Editing a minibinder against an N-acetyltransferase domain

The starting design is a 68-residue helical minibinder, modelled against an N-acetyltransferase domain-containing protein. All structures and effects on binding described here are computed rather than measured.

Target sequence: MLFQKGQLLVRYVIKNDASIISKWLTNPEVLQYYEGRDNPQSVEKVLAHFIHNPNSNEKRCLVEFDEIPIGYIQMYPVDSEWKALYGYEESQNVWGMDQFIGEPIFWGKGIGTKLVQAAITYIMENLGAEAIAMDPKVNNERAISCYEKCGFKKVKILKKHELHEGKLEDCWMVEYKQL

Starting design: VLEPFAEMRPETARAVTRLYSSGALTRREKKALNRIAQEFPGSPAREIVDRFSSPEERRKMRRVLGLD

In silico complex, binder last:
């Protein structure tokens, strides 16, 4: 267990999670917001990308709600190249995160907001972060609204930052800072 | 060649397309690839790959492109 807040529990992914992550990432409703509907994730891809990926700096986690697997979150230290892109100093302790709720029945209930809030607390307090940076696509208005409600602020547009469903999409760089 | 990369040097656009279609890259690796390829559009594929800081990432991409 990495952290728990109320009904939410976040734990490291294990090999046996590959099938449910693949279920989420072969569902077009989920794929349109994460990975793309042109990029379904077989169990083999999930094993390679999410579970056995050699990049050890990422904290790759399953999200449970009342002991039910509902989603995925990854948290990672921002490296030198990304710090330069974002405008941070090398010495700053900056983290990023990406997440999704993989079961649409749990959407629209404030669970995603609670997850982001709990992750902010963990990253700022337990990992000693000075800032959290995220890069949602500009057209993902729901995610941006969620992040702003959690205290993130828009910093700048990252032009042609993400290839999604055949298009290079602009993204907002959004930032949470400890005051 | 993926349509969004048509503005790049043709050899680089083909390499980026191969990396994307291989299925070997994570979402974050693809974002980094987009940034580096756009920043250095005149560079050959091997130079694009060399700008990734992770040896594991560079090795993976070289294998996909046949540069190892």
């Amino acid at each position: 267990m990495l952290f728990q807040k109320g009904q939410l529990l976040v734990r490291y992914v294990i090999k046996n999670d590959a099938s449910i992550i693949s279920k989420w990432l072969t569902n077009p409703e989920v794929l349109q917001y994460y990975e793309g509907r042109d990029n379904p994730q077989s169990v083999e891809k999930v094993l390679a990308h999410f579970i056995h990926n050699p990049n050890s700096n990422e904290k790759r986690c399953l999200v449970e709600f009342d002991e039910i697997p509902i989603g995925y979150i990854q948290m990672y230290p921002v490296d030198s190249e990304w710090k330069a892109l974002y405008g941070y100093e090398e010495s700053q302790n900056v983290w990023g995160m990406d997440q999704f709720i993989g079961e649409p029945i749990f959407w629209g209930k404030g669970i995603g907001t609670k997850l982001v809030q709990a992750a902010i607390t963990y990253i700022m307090e337990n990992l000693g972060a000075e800032a959290i940076a995220m890069d949602p696509k500009v057209n993902n208005e729901r995610a941006i609204s969620c992040y702003e409600k959690c205290g993130f602020k828009k910093v700048k547009i990252l032009k042609k930052h993400e290839l999604h469903e055949g298009k290079l999409e602009d993204c907002w760089m959004v930032e949470y800072k400890q005051l | 060649v993926l349509e969004p990369f048509a503005e790049m040097r043709p050899e680089t656009a083909r390499a980026v397309t191969r990396l994307y279609s291989s299925g070997a890259l994570t979402r974050r690796e693809k974002k980094a690839l987009n940034r580096i390829a756009q920043e250095f559009p005149g560079s050959p594929a091997r130079e694009i790959v060399d700008r990734f800081s992770s040896p594991e990432e560079r090795r993976k991409m070289r294998r996909v492109l046949g540069l190892d």

The binder lays helix 2 against the target. Its R27 forms salt bridges with target D98 and E162, R28 with E58, K31 with D135 and E162, and R35 with E81, while N34 and Q38 hydrogen-bond to the target backbone at H161 and K160. Binder P4, F5 and Y20 gather around target L163, the first two also reaching L168. Binder G23 and T26 meet target H49, and binder E56 rests against target P54.

Each design makes one edit to the baseline, meaning the best design so far. Edits always refer to binder positions.

1. In the N34D variant, the predicted interaction with the target is greatly weakened. Binder N34, on helix 2, hydrogen-bonds to the backbone of target H161; with aspartate there, the binder has no reliable placement. Aspartate is almost the same shape as asparagine, but it is charged and its side chain cannot donate a hydrogen bond. The site therefore seems to depend on the amide's chemistry as well as its size.

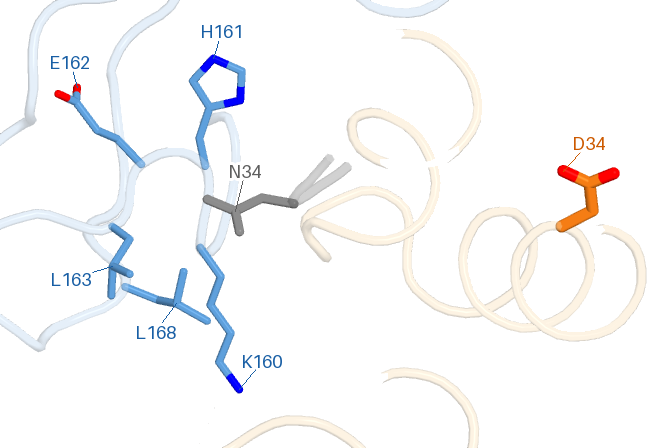
N34D laid onto the earlier design's pose near target K160, H161 and E162, with the old side chain gray, the new one orange and target residues blue. Only one of the repeated predictions is pictured each time, with dashes for its possible hydrogen bonds; the text counts only contacts that most of the models share.

2. Against the target, the K31M form is predicted to perform worse than the baseline. Methionine keeps the lysine's packing against target W82, H161 and E162, but cannot form its salt bridges with D135 and E162. Binder F5 also leaves target L168, and binder R27 leaves Y34 and E35. A chain of similar length apparently falls short without the positive tip.

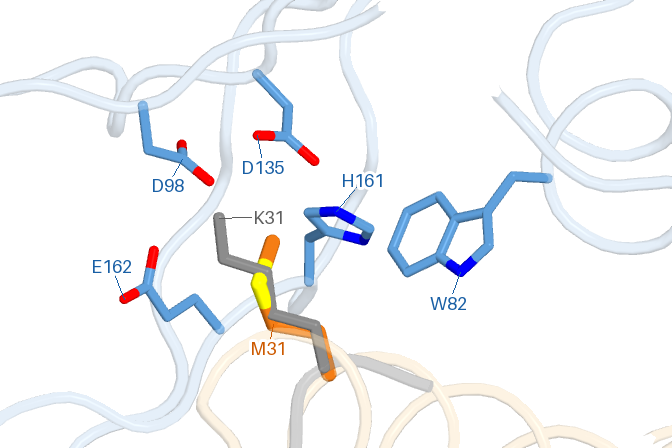
K31M among target W82, D135, H161 and E162.

3. With N34R, modelled binding drops. The hydrogen bond from binder N34 to the target backbone again gives way to an uncertain pose, although the penalty is smaller than with aspartate. Arginine can donate hydrogen bonds, but it is much longer and is charged. Together, the two edits suggest that a short, neutral amide suits this spot.

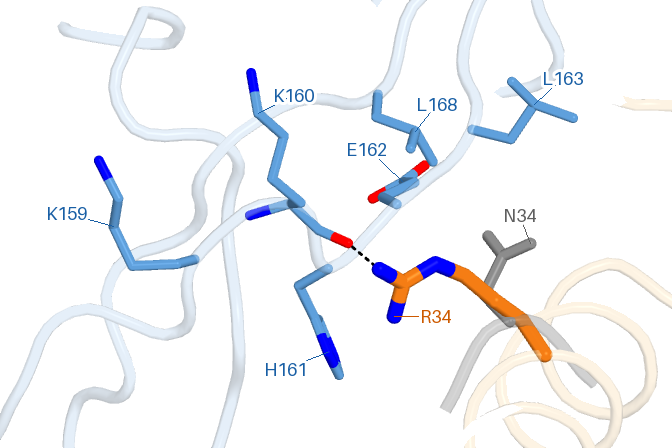
N34R beside the target stretch from K159 to L163.

4. Incorporating K31S is expected to reduce affinity sharply. No dependable pose emerges, so the new contacts cannot be read. Serine lacks both the charge that paired with target D135 and E162 and the long chain that lay against W82. Methionine retained the packing and fared less badly, which suggests that length and charge each contribute.

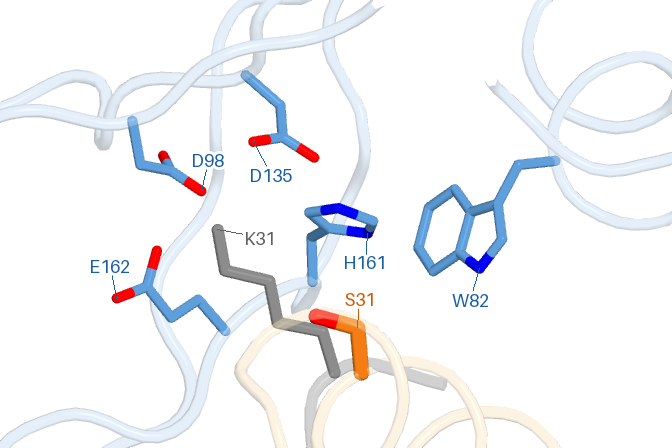
K31S with target W82, D135, H161 and E162.

5. For predicted binding, E7K is inconsequential, and the baseline stays. Binder position 7 lies in the opening loop, and neither glutamate nor lysine makes a lasting contact with the target. Even a charge reversal can pass unnoticed when the side chain has no partner nearby.

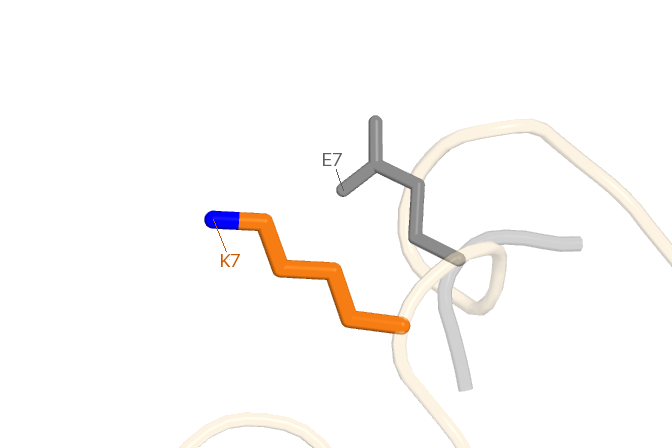
E7K, with the old binder laid onto the new pose and no target residue close enough to draw.

6. In the R28K variant, the modelled interaction is weakened. Binder R28, on helix 2, pairs with target E58 and lies against Y76. Lysine keeps Y76 and adds W82, but its salt bridge goes to D135 instead. Binder N34 gains target L168, while binder F5, T26 and R27 lose L168, H49 and E35, respectively. Keeping the charge is not enough here; arginine's longer reach and broad tip may be what engage E58.

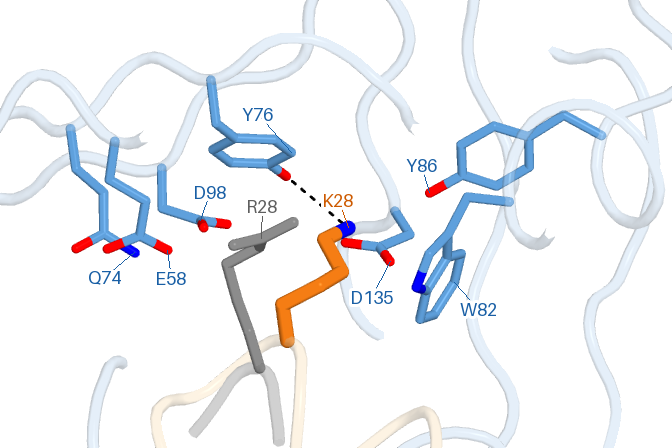
R28K among target E58, Y76, W82 and D135.

7. The F52L form is computed to perform on a par with the baseline and is not kept. Neither side chain at this binder loop position holds a steady contact with the target. Neighbouring binder S53 comes to rest against target E81, with no evident benefit. A new contact does not necessarily make a better design.

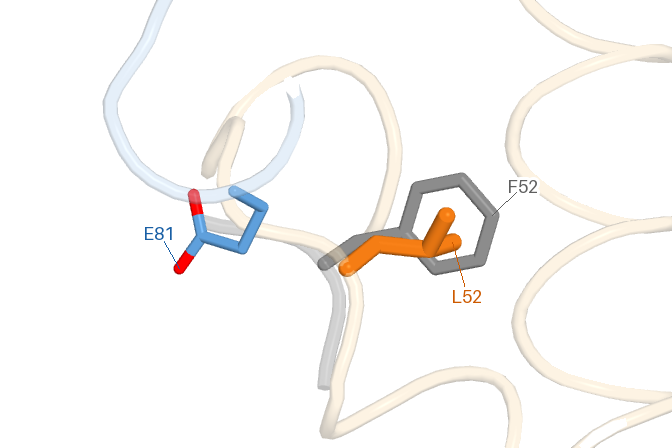
F52L near target E81.

8. With R51Y, binding falls steeply, according to the model. Binder R51, on helix 3, only grazes target E81, yet the tyrosine variant has no trustworthy pose. So slight a contact does not explain so large a loss. Arginine might support the binder's own fold or offer a longer-range attraction to the acidic target surface, but both ideas are conjecture.

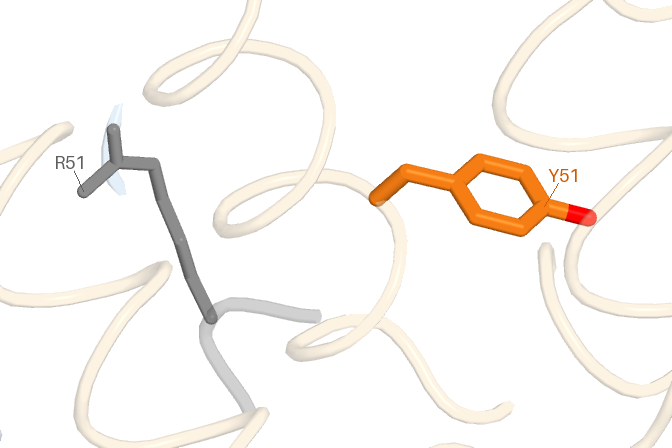
R51Y laid onto the earlier design's pose, with no target residue close enough to draw.

9. Incorporating F5N is predicted to reduce affinity. In the binder's opening loop, F5 sits against target L163 and L168, whereas asparagine finds no stable partner. Binder P4 also loses L168, and binder R35 loses its salt bridge with E81. New contacts from binder A32 to W82 and from binder N34 to the K160 backbone do not compensate. A small polar group is probably a poor cover for these leucines.

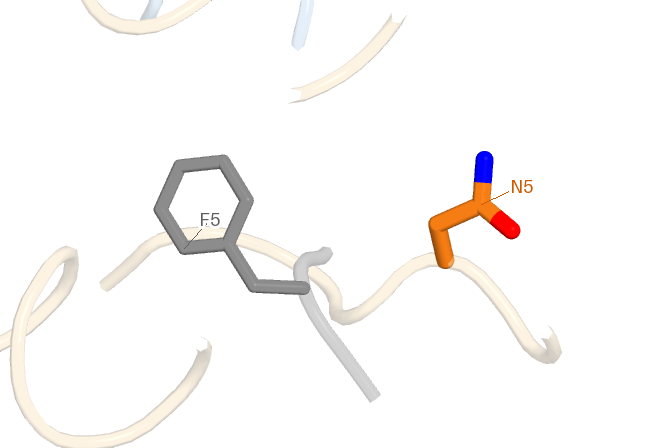
F5N, with the old binder laid onto the new pose and no target residue close enough to draw.

10. For modelled binding, R28V is very harmful. The variant cannot be placed on the target with confidence. Valine has neither the reach nor the charge to replace arginine's salt bridge with target E58, and it offers less surface to Y76. Its branching next to the backbone is also less favorable in a helix, which may add to the cost.

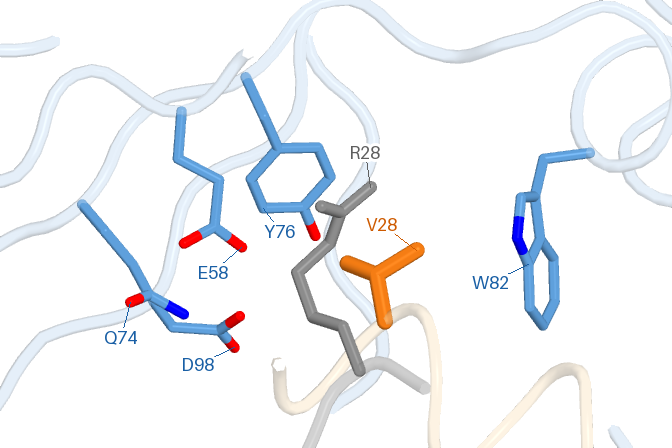
R28V with target E58, Y76 and W82.

11. In the R28I variant, the predicted interaction is greatly weakened. Isoleucine offers more hydrophobic surface than valine for target Y76, but it too is branched and cannot pair with E58, and the pose is again unresolved. The series at binder position 28 runs from arginine through lysine down to these two, suggesting a need for a long, positive side chain.

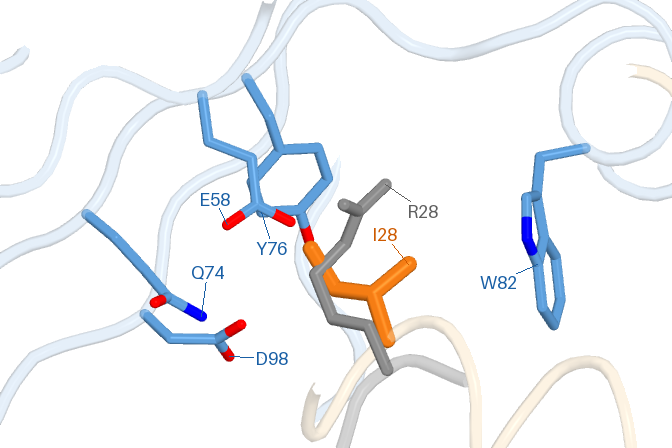
R28I with target E58, Y76 and W82.

12. The K30R form is predicted to perform better than the baseline and replaces it. Binder K30, on helix 2, merely brushes target N39, while arginine forms a salt bridge with target E35. Binder R27 gives up its packing against E35, and binder R35 loses its salt bridge with E81, yet the balance is favorable. Arginine's extra reach plausibly brings an underused charge to an acidic partner.

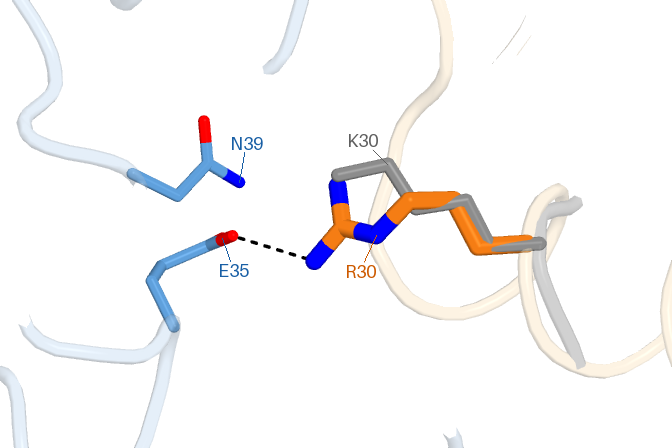
K30R with target E35 and N39.

13. With T12S added to K30R, modelled binding rises, and this design becomes the baseline. Binder position 12, on helix 1, has no sustained target contact as threonine or as serine. The only contact gained is elsewhere, between binder R35 and target W82. Removing a methyl group may let the helices settle differently, but the contacts do not establish the cause.

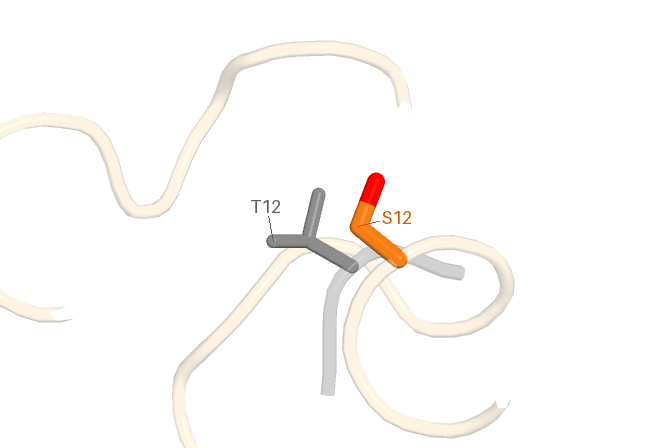
T12S, with no target residue close enough to draw.

14. Incorporating E29Y is expected to reduce affinity substantially. In the baseline, binder E29 on helix 2 hydrogen-bonds to target N55; with tyrosine, no convincing pose is found. A carboxylate readily accepts a hydrogen bond from an asparagine amide, and a bulky ring may be unable to reproduce that geometry. Losing a negative charge among the helix's many positive ones could also matter.

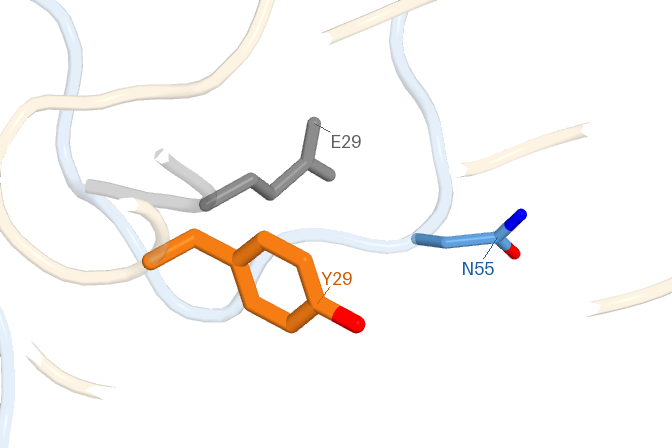
E29Y beside target N55.

15. For predicted binding, A24F is harmful. This binder loop residue hydrogen-bonds to target H49 through its backbone, and the bond survives the edit. The ring adds no contact of its own, while binder R35 loses target W82. The added bulk may shift the binder a little, though the local contacts offer no clear explanation.

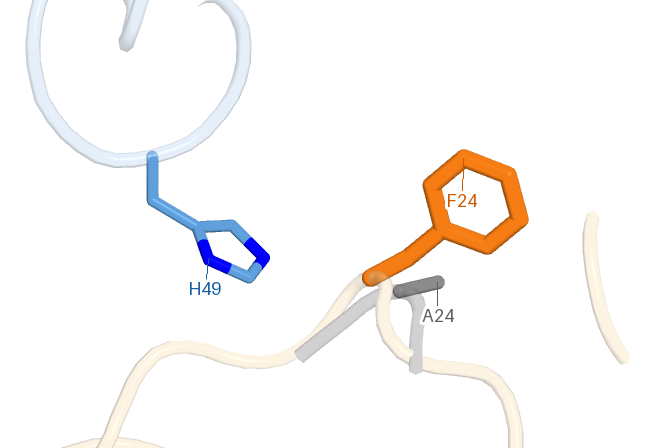
A24F beside target H49.

16. In the Y20M variant, the predicted interaction is strengthened, and the edit joins K30R and T12S in the baseline. Both tyrosine and methionine at this helix 1 position lie against target L163, so the partner is unchanged. Flexible, nonpolar methionine may mould to the leucine better than a rigid ring with a hydroxyl, although the contacts alone cannot show that.

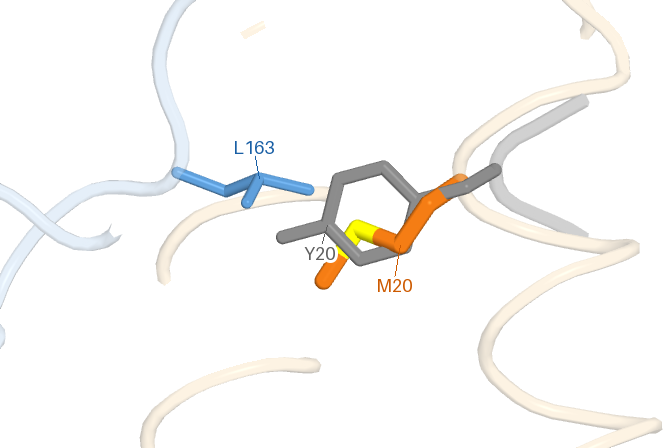
Y20M against target L163.

17. The K31R form is computed to perform worse than the baseline. Arginine keeps the salt bridge with target D135 and adds a hydrogen bond to H161. However, it leaves W82 and touches E162 without forming a salt bridge, and binder R27 loses its packing against target Y34. Of the residues tried here, only lysine pairs with both acids, perhaps because its compact tip fits between them.

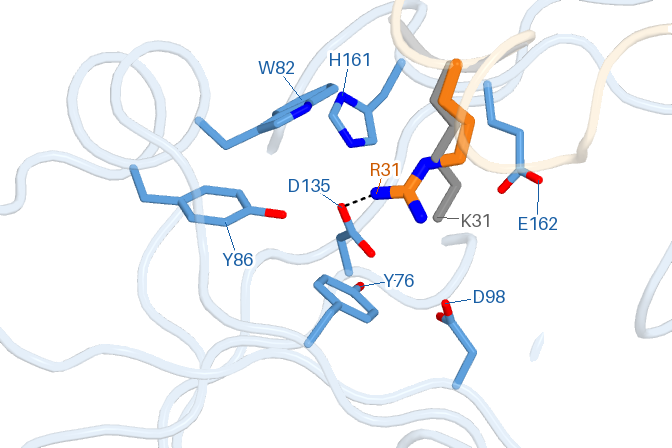
K31R among target W82, D135, H161 and E162.

18. With R35K, modelled binding holds steady, and the baseline is unchanged. By this stage binder R35, on helix 2, lies against target E81 and W82 without a salt bridge. Lysine keeps W82 and exchanges E81 for L85. The position seems to serve mainly through packing, which either long side chain can supply.

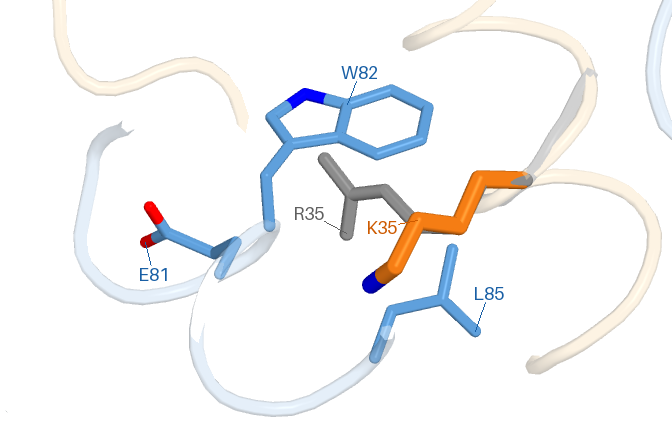
R35K with target E81, W82 and L85.

The best design overall carries T12S/Y20M/K30R. It is predicted to bind far better than the starting design, and its modelled interface is confident.

Final design: VLEPFAEMRPESARAVTRLMSSGALTRRERKALNRIAQEFPGSPAREIVDRFSSPEERRKMRRVLGLD

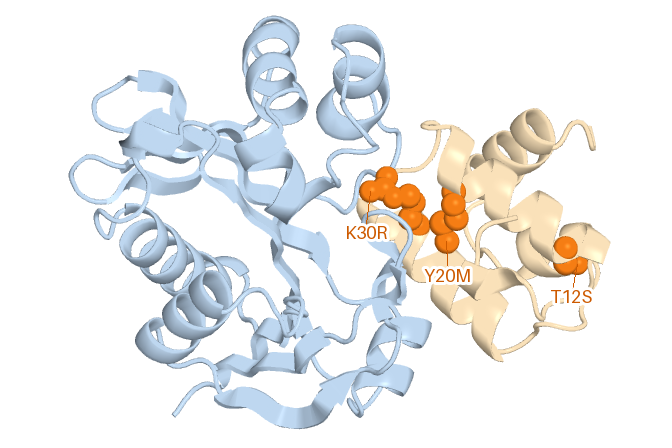
The whole final complex, with the target pale blue, the binder pale orange and the side chains that differ from the start as orange spheres.

For this target, the predictions favor a binder whose helix 2 presents precisely matched positive side chains to acidic residues. They prefer arginine at binder position 28 for target E58 and Y76, arginine at 30 for target E35, and lysine at 31 for target D135, E162 and W82. Binder R27 pairs with target D98 and E162, despite lying near the like-charged K137, but was never edited. Position 35 accepts either arginine or lysine.

Around those charges, the predictions favor asparagine at binder position 34 for the target backbone at K160 and H161, and glutamate at 29 for target N55. Target L163 is best served by nonpolar side chains, here binder F5 and M20. Away from the direct contacts, serine is preferred to threonine at 12 and arginine to tyrosine at 51, for reasons that remain unclear.

The predictions argue against uncharged residues at binder positions 28 and 31, charged ones at 34, a small polar residue at 5, and aromatic rings at 24 and 29. They also warn against treating lysine and arginine as interchangeable, since the better choice depends on where the acidic partner sits.